The target was a NUDIX family hydrolase from Bacillota, represented by a sequence that may be one domain of the protein. The binding site was mostly helical, with a hydrophobic surface formed by I152, I155, I166, A167, M170, Y171, Y173 and L174. Beside it lay the strand residues F107 and S109 and a border of polar and charged residues, including K149, N153, D156, R177 and E178.

Target sequence: MILEEKTMKTEKLYEGRILNLRVDTVELSNKKYSKREIIEQKPAVVIIALDEEENVLLVRQYRKAVDKVLVELPAGKMEVGEDPLTSAHRELREETKFDAREMEFLFDSFASPGYTDEVMNYFLATDLYFSPLEQDADENVEMIKVPLKTIINEIDTYQIMDNKSIAGLMYVYLKRREK

Starting sequence of the 69-residue minibinder: GLSMKEIRELMLKVVGDNVPEFKEEAEEIIEAAGDDDSQENLPQLIPAFVSFVSAKQVRQFLKAYDEAS

Co-folded model of the target and the binder:
Amino acid sequence: MILEEKTMKTEKLYEGRILNLRVDTVELSNKKYSKREIIEQKPAVVIIALDEEENVLLVRQYRKAVDKVLVELPAGKMEVGEDPLTSAHRELREETKFDAREMEFLFDSFASPGYTDEVMNYFLATDLYFSPLEQDADENVEMIKVPLKTIINEIDTYQIMDNKSIAGLMYVYLKRREK
Amino acid sequence: GLSMKEIRELMLKVVGDNVPEFKEEAEEIIEAAGDDDSQENLPQLIPAFVSFVSAKQVRQFLKAYDEAS
């Protein structure tokens, strides 16, 4: 039987620009306790953007946490008070310089619930058109276009190594093949 | 396209062939995502599957999916 873990104490250890760290002391069972290290993060959006030729818009950027340039779906954190649909349009424009006339919510998921409460909200963007928005000054993002069939057959070759990008690409590919 | 049952079976095969230490946990999670043939289960199945495997194993799954469909 899976039991809930009652929070007995919370200690906030770090409050940063993109994450907060807390440690909760929790009660398991039979007067047993443990500590849970939890990273608090704002929810994010992930955009699978397809042009008329079924190319996917992807972004290349340096990910300091793994010290690699990765290829990823356009994605970013929602701003305070911003709904996911508005965030999806904004992030797409900021990272790819394109907007979409159709932006369809697909699903959400936890990014890594073993230690973070971050939620990823996935969108399919179609009917793309040039409509740029300025990036933040500290972002260095390069957009590339790759046919969906090519990216699926070469995910590991393209340095697509993050779960949100893999899951989003896989979902869209399977849904389009079902019909 | 494959049925949801066939998708689940293929996912479990890829996990079992490549990361057998996770096979039992993957079975629990994939069965918890429901066992009907509704495509509504893909949002639960895909993030779960991706959590067990690498991009190479996702590619392996997709290749087998295309060959079977």

The binder met this site chiefly through helix 3 (L42, P43, I46, P47, F49 and V50) and helix 4 (A55, V58, R59, F61, L62, Y65 and D66). Each step mutated the binder and was compared with the reference, the best design up to that point. All structures and effects on binding were computed, and none has been checked by experiment.

In step 1, A55S was predicted to be neutral. Like the alanine in helix 4, the serine lay against target D156, and it also reached I166, while binder L62 lost contact with target L174. The added hydroxyl found no hydrogen-bond partner on the target, and the starting design remained the reference.

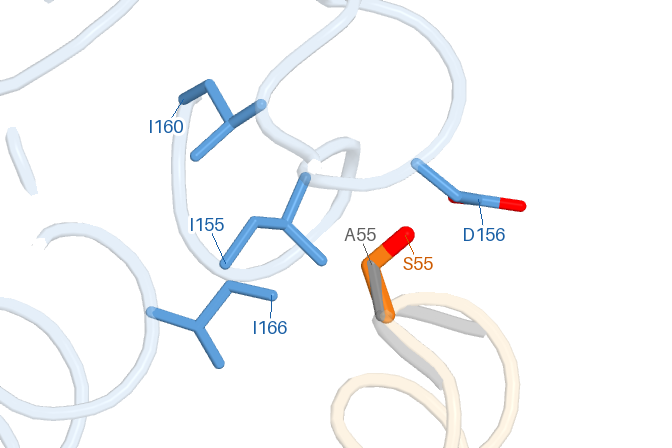
A55S beside target I155, D156, I160 and I166, with the old side chain in gray, the new one in orange and target residues in blue. In every panel, a dashed line is a polar contact in that particular model; only those that persist from model to model count as bonds in the text.

Step 2 introduced P47L, which was predicted to strengthen binding. Both residues contacted target S109 from helix 3. Elsewhere, binder R59 gained packing against target D156, but V50 lost its contacts with N163, I166 and A167, so the contacts offered no clear explanation. Leucine may have helped by restoring the backbone NH that proline lacks and by offering a larger hydrophobic side chain. This design became the reference.

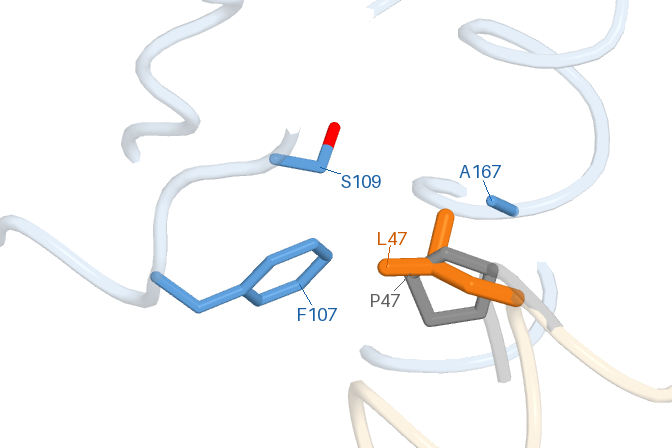
P47L with target F107, S109 and A167.

The pairing of P43S and Y65F in step 3 was predicted to be deleterious. Serine kept the proline's contacts with target F107 and Y171, and phenylalanine kept the tyrosine's with L174 and R177. Binder L62, however, lost target L174. A small polar residue may have suited the aromatic patch less well than a proline ring, but the mutations could not be judged separately. Neither was retained.

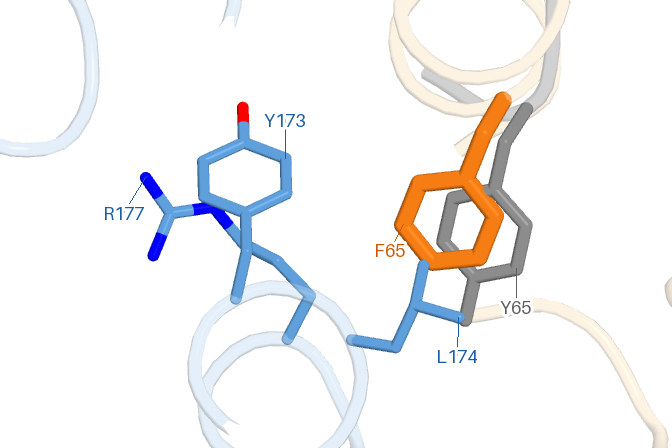
Y65F with target Y173, L174 and R177.

Step 4 tested A55S in the presence of L47, and the prediction was again neutral. Serine contacted target I155 and D156 just as alanine had, and binder L62 again lost L174. The hydroxyl still made no hydrogen bond to the target, and the reference was unchanged.

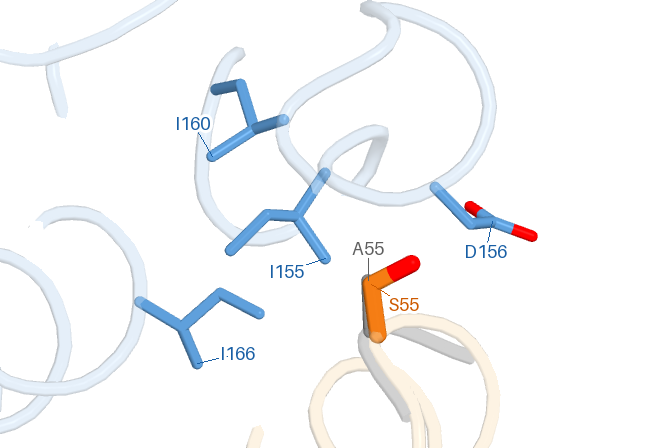
A55S with target I155, D156, I160 and I166.

In step 5, P43T with D66V was predicted to weaken binding greatly. Threonine kept contact with target F107 but lost Y171. On helix 4, aspartate had formed a hydrogen bond to target Y173 and a salt bridge with R177, whereas valine could form neither and only grazed Y173. Binder D37 also came close to the like-charged target E178. Losses on both helices probably contributed, and the pair was discarded.

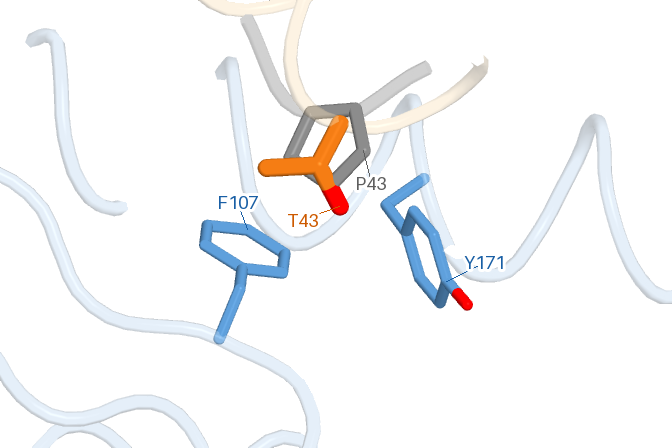
P43T with target F107 and Y171.

Step 6 combined Q39M, A55S and L62F and was predicted to be beneficial. In the loop before helix 3, methionine rested against target E178, which glutamine had hardly reached. Serine now formed a hydrogen bond to the backbone of target I160. Phenylalanine retained the leucine's contacts with I152, Y173 and L174 and added M170, suggesting that the broad ring filled this hydrophobic patch more completely. Binder D66 also switched its salt bridge from target R177 to K149.

Since A55S alone had been neutral, the gain probably depended on at least one of the other mutations. All three entered the reference.

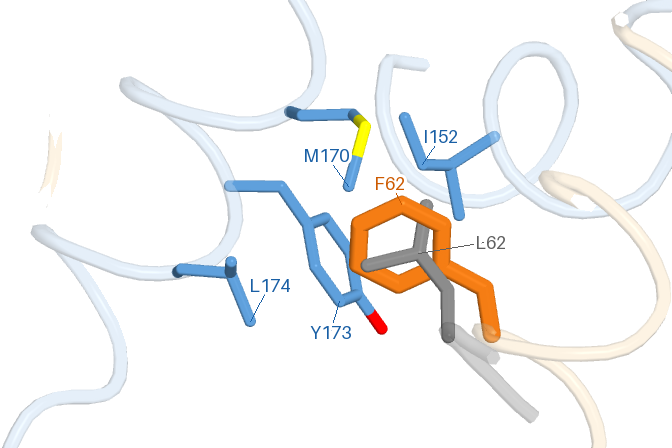
L62F with target I152, M170, Y173 and L174.

For E6D, L47A and R59N in step 7, the predicted effect was strongly deleterious. Position 6, in helix 1, made no lasting target contact with either residue. Alanine at 47 lost the leucine's contact with target S109. Asparagine at 59 lay against N153, E154 and I155 and formed a hydrogen bond to the I155 backbone, but it gave up the arginine's salt bridge with D156. These new contacts apparently did not compensate for the lost charge pair and packing, and the reference was kept.

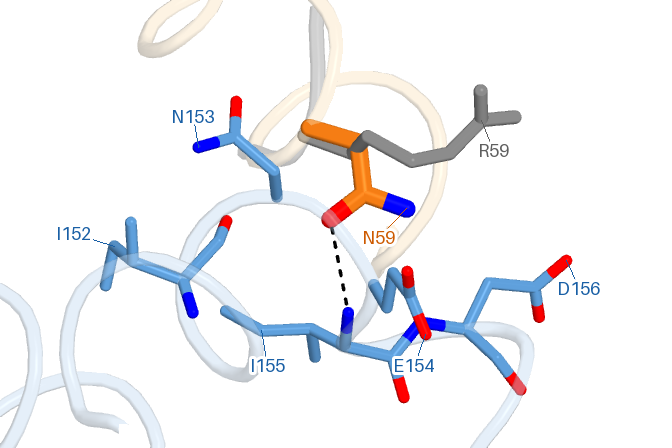
R59N with target I152, N153, E154, I155 and D156.

Step 8 made L2K and F62K, which together were predicted to weaken binding sharply. Neither residue at position 2 engaged the target steadily. Lysine at 62 kept I152 and Y173 and formed a hydrogen bond to N153, but lost the ring's contacts with M170 and L174. Binder D66 also lost its salt bridge with target K149. The likeliest cause was the replacement of an aromatic ring by a charged chain on a hydrophobic surface. Both mutations were dropped.

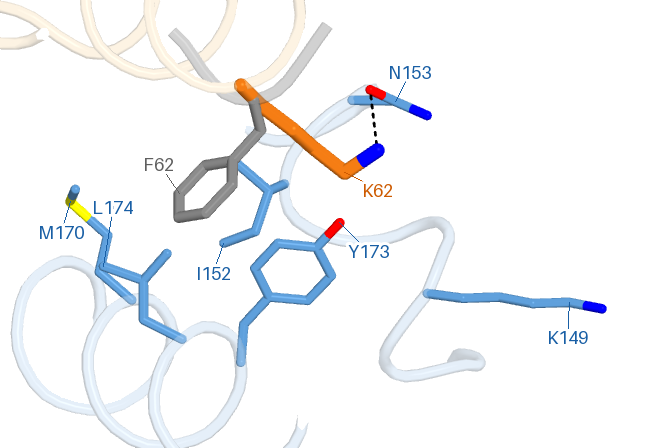
F62K with target K149, I152, N153, M170, Y173 and L174.

In step 9, E6D, S55A and Y65H were predicted to be deleterious. Position 6 again had no stable target contact. Alanine at 55 lost both the hydrogen bond to the target I160 backbone and the contact with I155, while the smaller histidine ring at 65 kept L174 but lost Y173. Either change in helix 4 could have loosened the fit, and the reference stood.

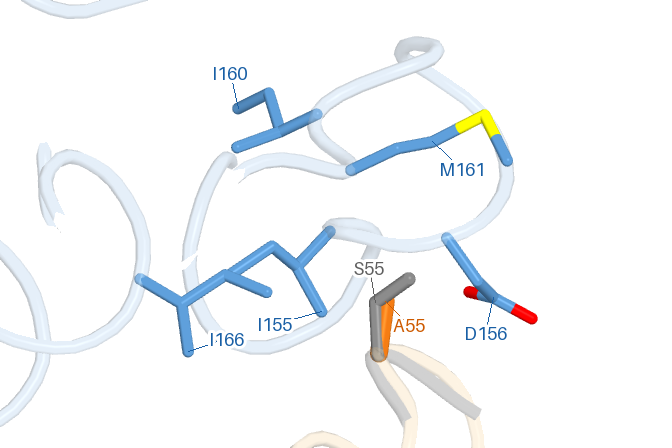
S55A with target I155, D156, I160, M161 and I166.

Step 10 brought together S55A, F62L and S69Q, with a predicted weakening of binding. Alanine again lost target I155 and I160, and leucine retained only I152 from the patch that phenylalanine had covered. The terminal glutamine merely brushed R177, where serine had made no steady contact. The result supported keeping S55 and F62 together, without showing which mattered more, and the variant was set aside.

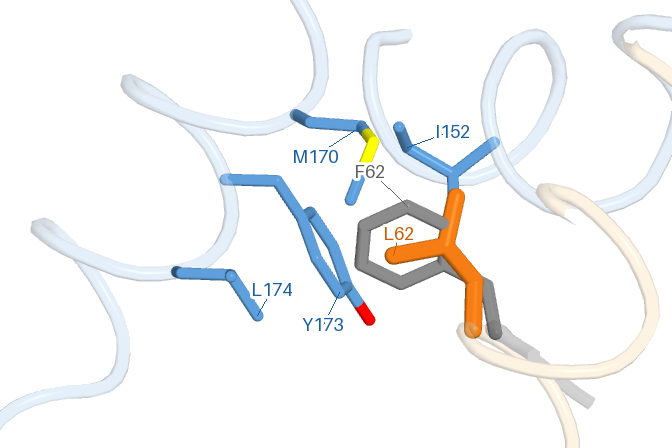
F62L with target I152, M170, Y173 and L174.

The combination of L42V, Y65V and D66Y in step 11 was predicted to be highly deleterious. The shorter valine at 42 kept target Y171 but lost L174. Valine at 65 lost the tyrosine's packing against Y173 and L174, and tyrosine at 66 replaced neither the K149 salt bridge nor the Y173 hydrogen bond. Both positions near the end of helix 4 thus lost steady contact with the target, and binder S55 lost its bond to I160 as well. None of these mutations was carried forward.

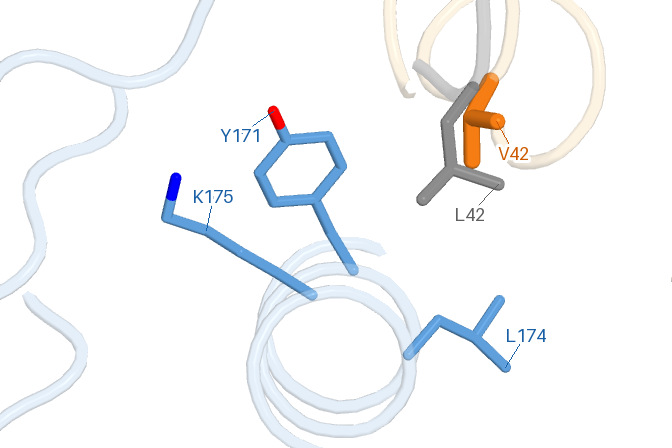
L42V with target Y171, L174 and K175.

In step 12, I30L and V58A were predicted to strengthen binding. Position 30, in helix 2, had no lasting target contact before or after. Valine at 58 had packed against target I155, I166 and M170, whereas alanine only skimmed the latter two. Elsewhere, binder I7 gained target L174, L42 gained K175 and L47 gained F107, while I46 and F62 lost L174 and S55 lost I155. The contacts did not readily explain the gain, although a smaller residue at 58 or altered internal packing at 30 may have let the helices settle differently. The pair joined the reference.

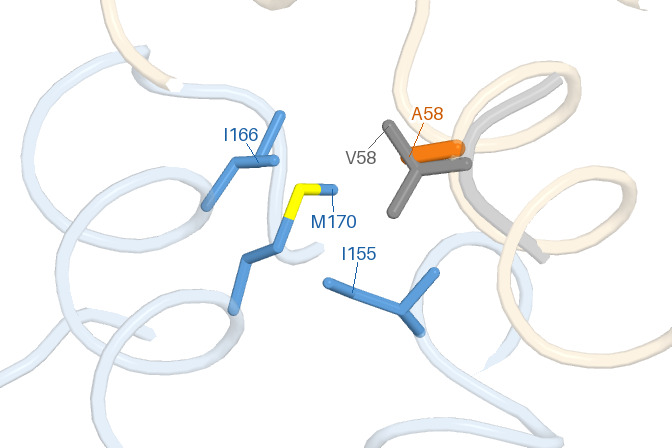
V58A with target I155, I166 and M170.

Step 13 introduced F22Q, I29S and G34A, whose combined effect was predicted to be neutral. These positions, in helix 2 and its flanking loops, made no steady target contact in either form. Binder S55 regained target I155 without evident benefit, and the reference was retained.

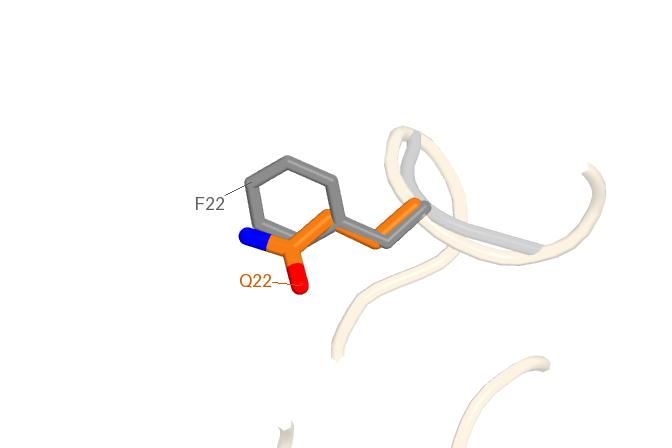
F22Q, with no target residue close enough to be drawn.

V19L, G34A and D35A, in step 14, were likewise predicted to be neutral. All were loop positions with no persistent target contact, and again binder S55 regained target I155. The interface appeared insensitive to these substitutions, which were not adopted.

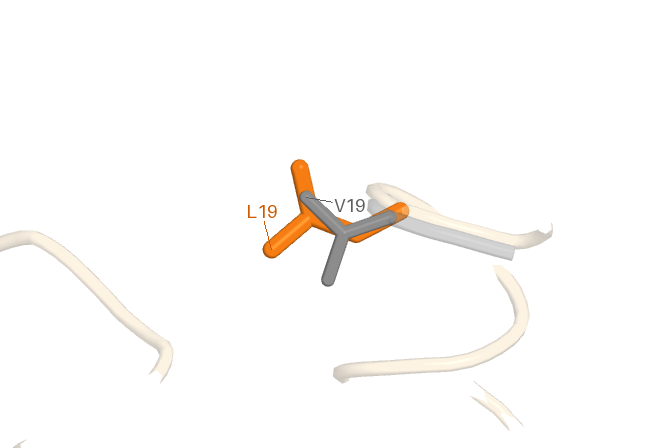
V19L, with no target residue near enough to be shown.

In step 15, S55A, F62L and D66E were predicted to weaken binding substantially. Alanine lost the hydrogen bond to the target I160 backbone. Leucine contacted I152, M170 and Y173, as phenylalanine had, though with a smaller side chain. Glutamate kept the hydrogen bond to Y173 but no longer packed against it, and its salt bridge went to R177 instead of K149. Preserving the negative charge was therefore not enough in this combination, although the share due to D66E could not be isolated. The reference was unchanged.

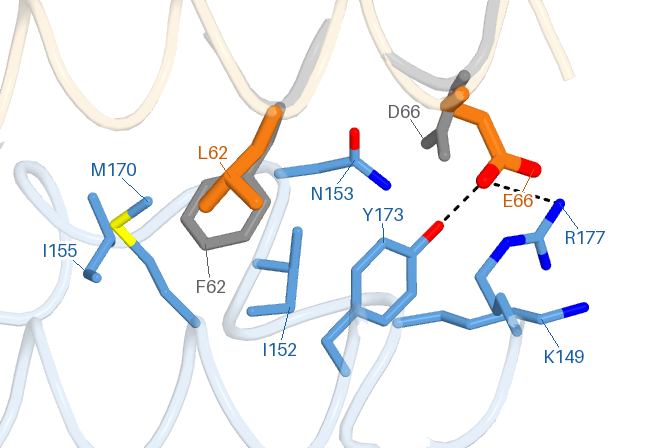
F62L and D66E with target K149, I152, N153, M170, Y173 and R177.

The best design was the one from step 12, carrying I30L, Q39M, P47L, A55S, V58A and L62F. It was predicted to bind far better than the starting design, and its interface was modeled with confidence.

Final sequence: GLSMKEIRELMLKVVGDNVPEFKEEAEEILEAAGDDDSMENLPQLILAFVSFVSSKQARQFFKAYDEAS

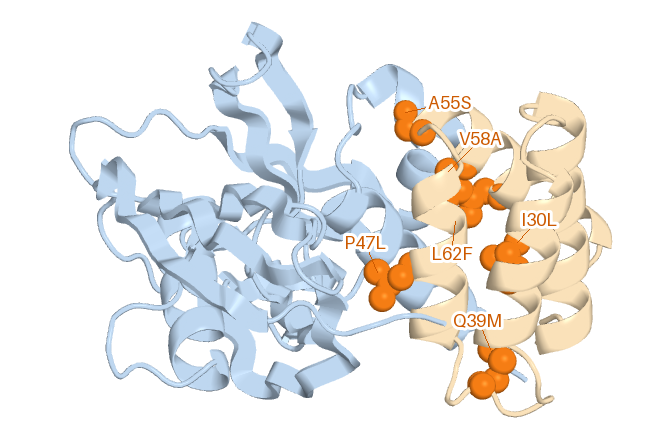
The final complex, with the target in pale blue, the binder in pale orange and the side chains that differ from the start as orange spheres.

Overall, the predictions favored a hydrophobic binding face with well-placed polar groups at its edges. On binder helix 3, L42, P43, I46, F49 and V50 covered the target surface from I166 to L174, and leucine was preferred to proline at 47, beside F107 and S109. On helix 4, the favored arrangement placed aromatic rings at 61, 62 and 65 against target I152, M170, Y173 and L174, with room for a small residue at 58. At the edges, it paired binder S55 with the target I160 backbone, R59 with D156, and D66 with K149 and Y173.

The predictions disfavored variants that put a charge at 62, shortened the side chains at 42, 47, 62 or 65, replaced P43 with a small polar residue, reverted S55 once F62 was present, or replaced R59 or D66. Because those changes came in combinations, the evidence for any single one was less certain than the overall pattern.